# Nanobody substitutions against a DUF4377 protein

The target is a DUF4377 domain-containing protein from Bacteroidota.

Target sequence: MKKMKTILKGAFPVLALAVLTQCTTTPKTTSGDQKTFIVGPQTADCTGVAPMKCLQVKENASENWTNFYSNIEGFTYEPGYEYVLQVKTEKIANPPADGSSIKYTLIKQISKTKK

Starting nanobody, numbered sequentially like the target: QVQLVESGGGLVQAGGSLRLSCAASGFTFSAHSFGWYRQAPGKQRELVAAIDANGKTYYADFVKGRFTISRGNAKNTVYLQMNSLSVEDTAVYYCATAIQGGISEPPKIYWGQGTQVTVSS

Predicted starting complex, target first:
């Protein structure tokens, strides 16, 4: 009367696993124009064109902080928080100069953690 | 090629005004800070004013509210409005910017050729 119903339940886990794996494999954009930045909870004194406060940035948790002398368009920095950002990078399409100039634009603030 | 071209200098009487312009090309203007420096004969080059990419400004103490730095991102131009000029303001004025090639690289400083400002008493 109820003996075969229990055996069919074992097949369900296989279908659920296939769905979960498909959701994790969809990349958003090409890797050449997006980066993940980690932004530190404190600025540092630095010197660009004048004495200034530099954001502290790294691309990986294992790296050391470095001074960031540029701007991330659309990002509002608040001291006391560590951020993980997804940023768009854009080179000048036809630069007349030898120096690279990169425009950084916030795509997404992945996290903002009080430190 | 990164270029900074200053203009608007000249001879002016004490108490007068000048507006300096710095036309920039060869890089992403809106992402960078700019500064005005000056150098009188026999003196060290000194910071006058600076403006960052967000429009925040800095002035040397000797400016005392007489000068205003601004930027026109649509025109790729930085300005220095100079009011209440005195003979002590006589100098060559230089535009400068710092360009960082990547987040782990030190910036390089680029200078214009300068524009002469001469204030007569």
């Amino acid at each position: 009367m109820k003996k075969m119903k229990t055996i069919l339940k074992g097949a369900f886990p296989v279908l659920a696993l296939a769905v979960l794996t498909q959701c994790t494999t969809t990349p958003k954009t090409t890797s050449g124009d997006q980066k993940t930045f980690i932004v530190g909870p404190q600025t540092a004194d630095c010197t660009g064109v004048a004495p200034m406060k530099c954001l502290q940035v790294k691309e990986n948790a294992s790296e050391n902080w470095t001074n960031f002398y540029s701007n991330i368009e659309g990002f509002t920095y608040e001291p006391g928080y560590e951020y993980v950002l997804q940023v768009k990078t854009e080179k000048i399409a036809n630069p007349p100069a030898d120096g690279s100039s990169i425009k950084y634009t916030l795509i997404k603030q992945i996290s903002k953690t009080k430190k | 090629q990164v270029q900074l071209v200053e203009s608007g200098g000249g001879l002016v009487q004490a108490g007068g005004s000048l507006r300096l312009s710095c036309a920039a090309s060869g890089f992403t203007f809106s992402a960078h800070s700019f500064g005005w420096y000056r150098q009188a004969p026999g003196k060290q080059r000194e910071l006058v004013a600076a403006i960052d990419a967000n429009g925040k400004t800095y002035y040397a103490d000797f400016v005392k509210g007489r000068f205003t730095i601004s930027r026109g991102n649509a025109k790729n131009t930085v300005y220095l409005q100079m009011n209440s000029l005195s003979v002590e303001d006589t100098a060559v004025y230089y535009c400068a910017t710092a360009i960082q090639g990547g987040i782990s690289e030190p910036p390089k400083i680029y200078w214009g050729q300068g524009t002469q400002v001469t204030v007569s008493s």

Every structure and every gain, loss or tie in binding is computed rather than measured.

## Round 1

Q: Binder A53 rests against target N71, T97 grazes target V49, and Q100 hydrogen-bonds to the backbone of target N67 and Y69. What do A53->L, T97->I and Q100->A do together?

A: Predicted binding is far weaker, and no reliable complex emerges. Alanine cannot make glutamine's side-chain bonds, but any of the substitutions could be responsible.

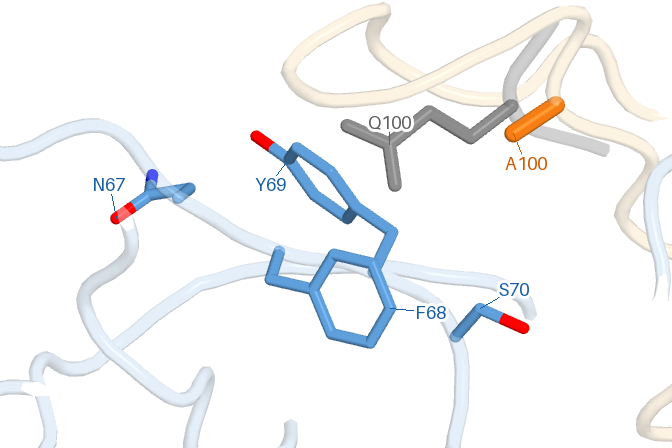
Q100->A near target N67, F68, Y69 and S70, with the old side chain gray, the new one orange and target residues blue. These views use one predicted model apiece and draw its polar contacts as dashes; the text goes by what most predictions agree on, which may be fewer bonds.

## Round 2

Q: Binder I103, in CDR3, lies against target F37, E59, F68 and Y104, and its backbone bonds to target T66. How does I103->P fare?

A: It weakens predicted binding. Proline keeps most contacts but loses target Y104, perhaps through shorter reach. Binder H32 also loses its hydrogen bond to target S101.

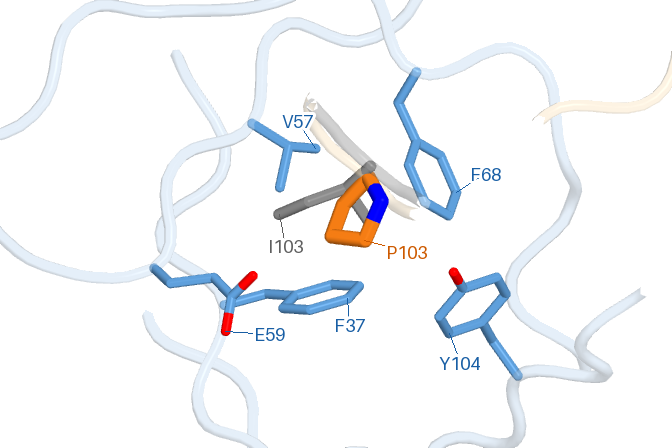
I103->P near target F37, E59, F68 and Y104.

## Round 3

Q: Binder I109, in CDR3, only brushes target G48. What follows from I109->D?

A: Predicted binding is weaker. Aspartate finds no lasting contact, and binder H32 loses its bond to target S101. An unpartnered charge may be costly here.

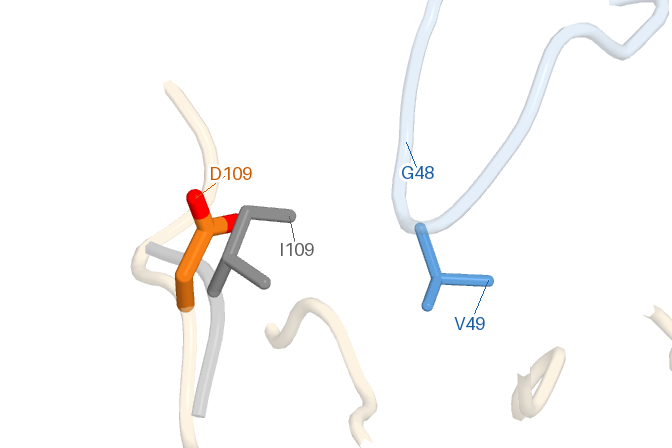
I109->D beside target G48 and V49.

## Round 4

Q: Binder F34, in CDR1, hardly reaches target V49. What does F34->Y do?

A: Predicted binding is about the same. Tyrosine stays equally peripheral, so its hydroxyl apparently adds little. Binder I103 loses contact with target Y104.

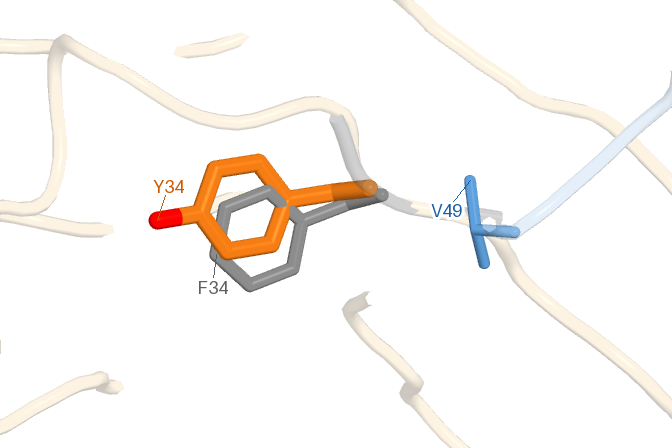
F34->Y beside target V49.

## Round 5

Q: What about F34->M, at the same glancing contact with target V49?

A: Predicted binding holds level, and the starting design remains the incumbent. Methionine also just grazes V49. Binder H32 loses its bond to target S101, suggesting that this loss alone does not explain the earlier setbacks.

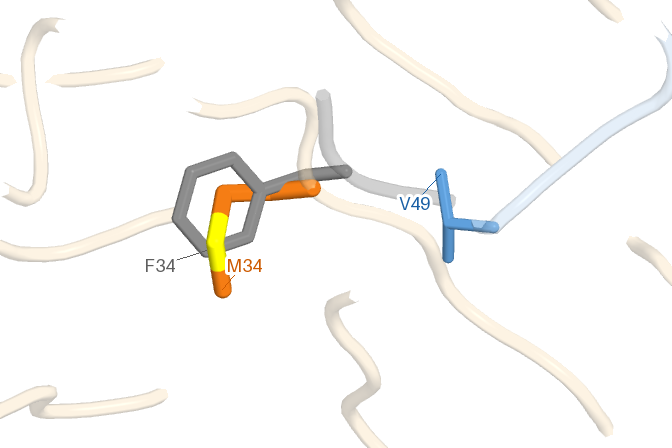
F34->M beside target V49.

## Round 6

Q: Binder H32 bonds to target S101, A96 skims target V49, and Y110 skims target D98 and G99. How do H32->L, A96->Y and Y110->L fare?

A: Predicted binding is much weaker, with no dependable pose. A lost polar group or crowding at binder position 96 might contribute, but neither is isolated.

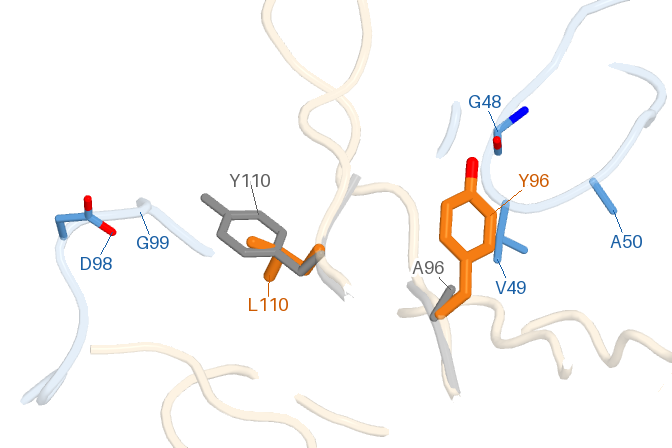
A96->Y and Y110->L, laid onto the earlier design's pose, near target V49, D98 and G99.

## Round 7

Q: Binder G35, in CDR1, lightly touches target V49. What happens with G35->D?

A: The result is far weaker predicted binding, and the binder cannot be placed confidently. Aspartate probably brings bulk and charge where the nonpolar V49 needs room.

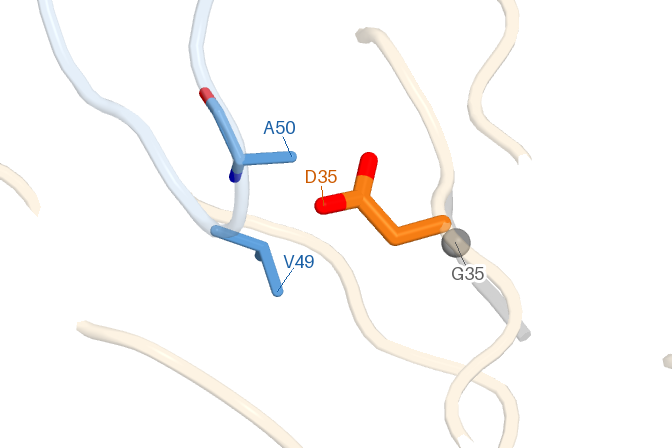
G35->D beside target V49 and A50.

## Round 8

Q: Binder F34 grazes target V49, G101 grazes target S100 and I102, and I103 covers the patch around target F37 and F68. What comes of F34->M, G101->E and I103->P?

A: Together they weaken predicted binding. Glutamate bonds to the backbone of target S100, and binder Y58 meets target P51. The losses from round 2 recur, however, and may outweigh these gains.

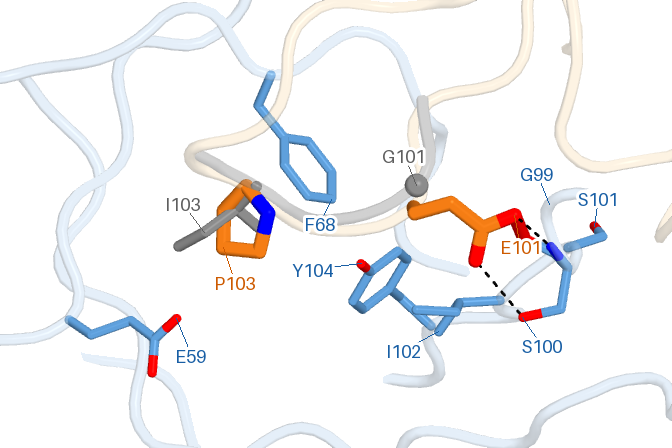
I103->P and G101->E near target E59, F68, S100, I102 and Y104.

## Round 9

Q: Binder Y58, in CDR2, has no persistent target contact. What does Y58->Q do?

A: Predicted binding is stronger, and this variant becomes the incumbent. Glutamine hydrogen-bonds to the backbone of target P51, although binder I103 loses target Y104. The flexible amide seems to reach a partner that the rigid ring misses.

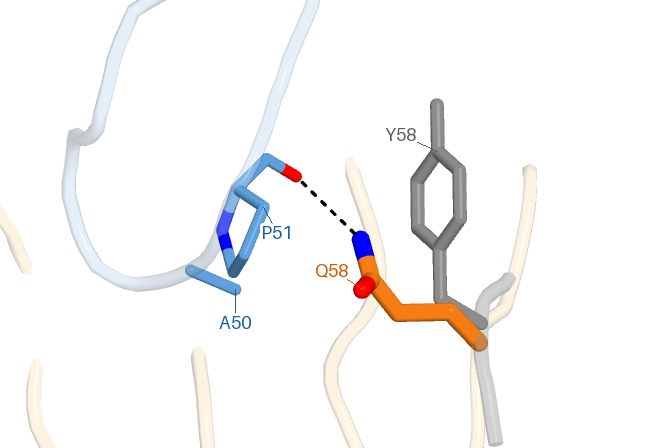
Y58->Q beside target A50 and P51.

## Round 10

Q: Binder Q100, in CDR3, bonds to the backbone of target N67 and Y69 while leaning on Y69. How does Q100->F compare?

A: Predicted binding becomes far weaker. Phenylalanine sits against target Y69 and S70 but makes no hydrogen bonds, suggesting that packing cannot replace the amide's polar contacts.

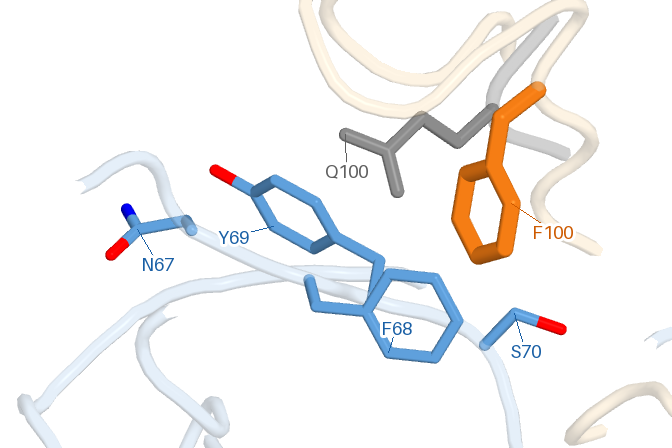
Q100->F near target N67, F68, Y69 and S70.

## Round 11

Q: Binder I103 now contacts target F37, K58, E59 and F68, and still bonds to target T66. What does I103->P do in this incumbent?

A: Again, predicted binding is weaker. Proline retains target F37, F68 and T66 but loses K58 and E59, probably because its compact ring covers less surface.

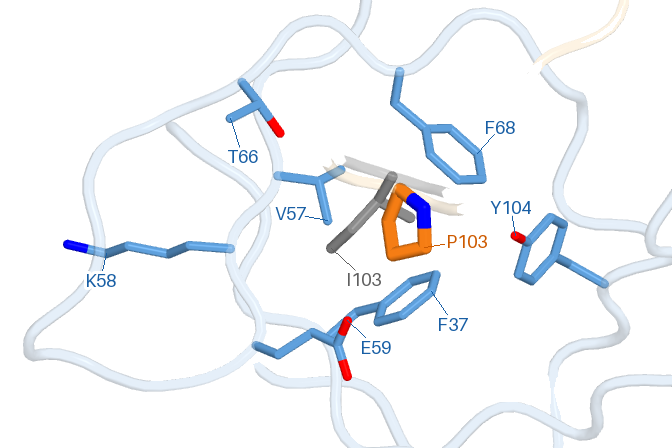
I103->P near target F37, K58, E59, T66 and F68.

## Round 12

Q: Binder I109 skims target G48 and V49. What is the effect of I109->T?

A: Predicted binding is essentially unchanged, although threonine makes no stable contact. The penalty in round 3 therefore seems to come from aspartate itself more than from losing isoleucine.

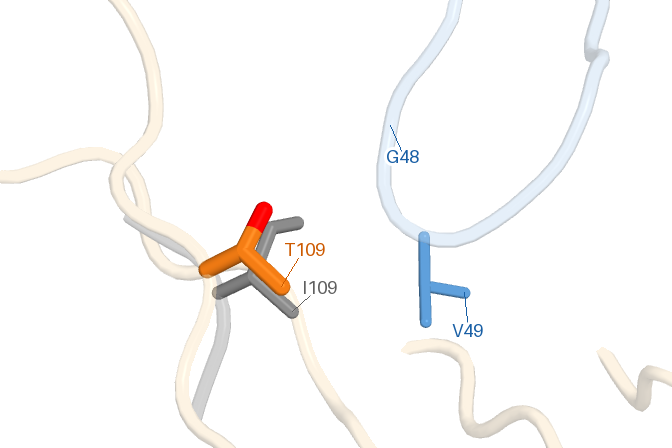
I109->T beside target G48 and V49.

## Round 13

Q: Binder T28 touches target K103 and bonds through its backbone to target S101. Binder A31 grazes target S70 and N71, while binder K56 has no lasting contact. How do T28->V, A31->G and K56->N fare?

A: Predicted binding ties with the incumbent, which stays. Valine adds contact with target I92, while glycine and asparagine add nothing. The individual effects could be small or could cancel.

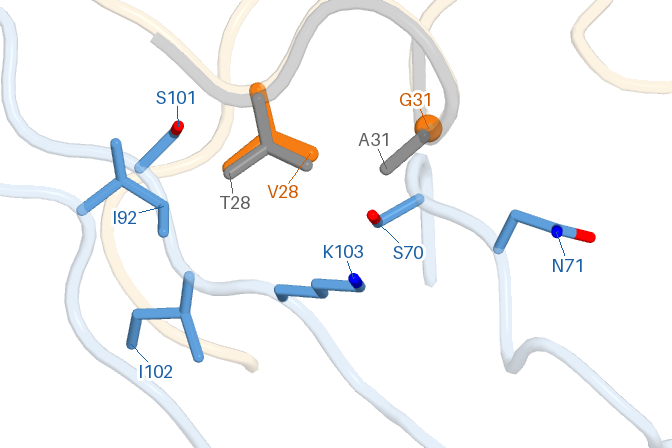
T28->V and A31->G near target S70, N71, I92, S101 and K103.

## Round 14

Q: Binder G26 and F27 brush target I92, F27 also brushes target S101, and I103 holds its patch and its bond to target T66. What do G26->E, F27->L and I103->F do?

A: They give weaker predicted binding. Binder E26 and L27 remain marginal, while F103 gains target V57 but loses the T66 bond. The larger ring may displace CDR3, though its effect is not isolated.

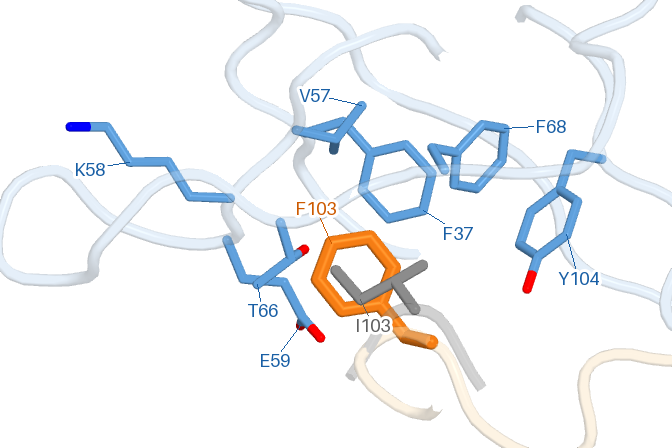
I103->F near target F37, V57, T66 and F68.

## Round 15

Q: Binder H32 now only grazes target S70 and S101, and binder A96 and T97 graze target V49. What follows H32->Q, A96->L and T97->Y?

A: Predicted binding is much weaker. Glutamine bonds to target S101, and binder S33 and S104 gain contacts. However, binder T28 loses its backbone bond, A53 leaves target N71, and A98 leaves target G48. Bulk at the base of CDR3 may shift the pose.

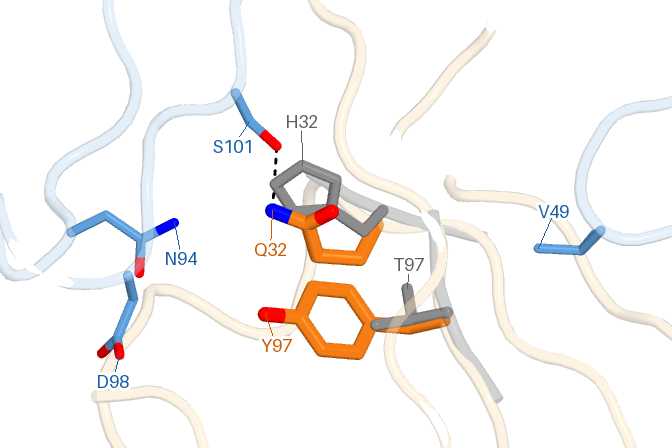
H32->Q and T97->Y, with the old binder laid onto the new pose, near target V49, N94, D98 and S101.

## Round 16

Q: Binder P107, in CDR3, rests on target Y69. What does P107->L change?

A: Predicted binding stays about level, so proline remains. Leucine keeps Y69 and adds target G48, and binder I103 gains target V57. These gains may be offset as binder A53 leaves target N71 and I103 loses its bond to target T66.

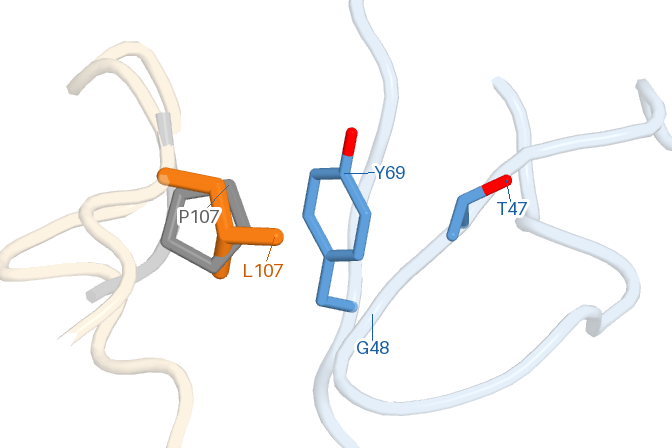
P107->L near target T47, G48 and Y69.

## Round 17

Q: Binder T28, in CDR1, contacts target K103 and bonds to target S101. What does T28->V do alone?

A: It strengthens predicted binding and joins Q58 in the incumbent. Valine keeps the backbone bond and nestles against target I92, S101 and K103. A methyl in place of the hydroxyl probably suits the nonpolar I92, a benefit apparently masked by the other substitutions in round 13.

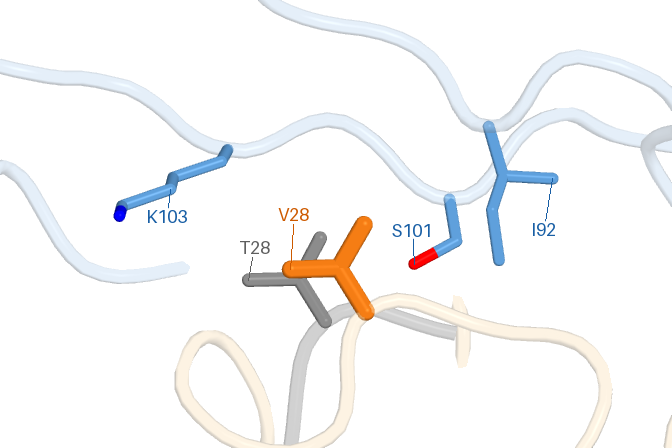
T28->V near target I92, S101 and K103.

## Round 18

Q: Binder S33 and F34 skim target V49, while I103 contacts target F37, K58, E59, T66 and F68. How do S33->Q, F34->M and I103->P fare?

A: Predicted binding is stronger, and all enter the incumbent. Glutamine bonds to the backbone of target V49, A50 and P51 and lies against V49, A50 and M52. Methionine stays peripheral, and proline again loses target K58 and E59. Binder A31 replaces A53 against target N71, and binder H32 loses its bond to target S101.

Q33 is the likeliest source of the gain, since F34->M alone is neutral and I103->P alone unfavorable in earlier backgrounds, but S33->Q is not isolated.

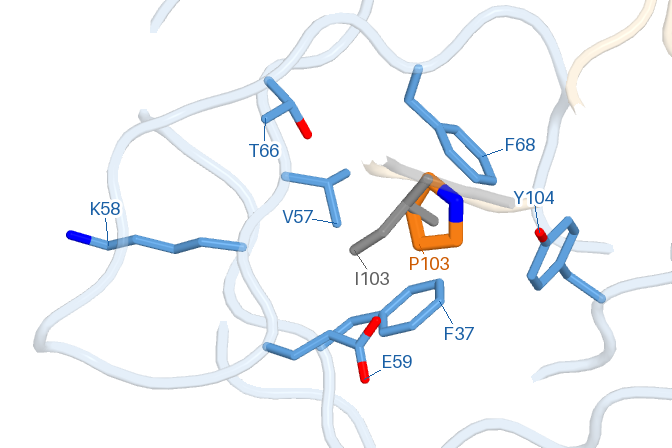
I103->P near target F37, K58, E59, T66 and F68.

## Round 19

Q: Binder Q33, in CDR1, engages the target from V49 to M52. What happens with Q33->Y?

A: Predicted binding is far weaker, even though binder H32 regains its bond to target S101. Tyrosine touches target V49 and M52 but forms none of the backbone bonds, which suggests that the amide is what matters.

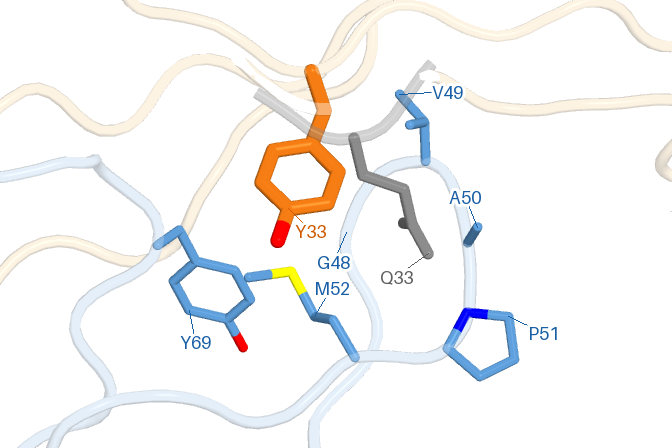
Q33->Y near target V49, A50, P51 and M52.

## What this target wants

The best design is the incumbent from round 18, carrying T28->V, S33->Q, F34->M, Y58->Q and I103->P. Its predicted binding is far stronger than the starting design's, and its interface is modelled with confidence.

Final sequence: QVQLVESGGGLVQAGGSLRLSCAASGFVFSAHQMGWYRQAPGKQRELVAAIDANGKTQYADFVKGRFTISRGNAKNTVYLQMNSLSVEDTAVYYCATAIQGGPSEPPKIYWGQGTQVTVSS

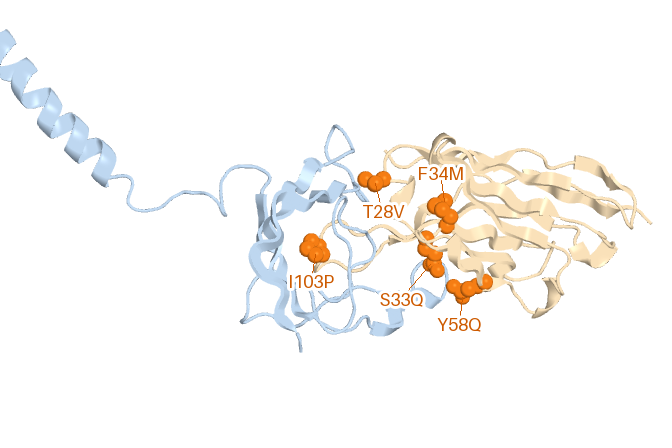
The final complex, with the target pale blue, the binder pale orange and side chains that differ from the start as orange spheres.

The predictions favor glutamine at binder positions 33, 58 and 100, where it hydrogen-bonds to target backbone and outperforms the aromatic alternative tried. Around target G48 to A50, binder Y37 supplies another hydrogen bond, while L47 and A98 provide packing, though none of these is varied.

They also favor modest nonpolar side chains: valine at binder position 28 against target I92, proline or leucine at 107 against target Y69, and a residue at 103 that covers target F37 and F68 while keeping its backbone bond to T66. The final design has proline there, but isoleucine does better in direct comparisons.

Binder position 34 tolerates tyrosine or methionine, and 109 tolerates threonine. The predictions argue against aspartate at 35 or 109, aromatic rings at 33 or 100 and, on the weaker evidence of combined substitutions, added bulk at 96 and 97.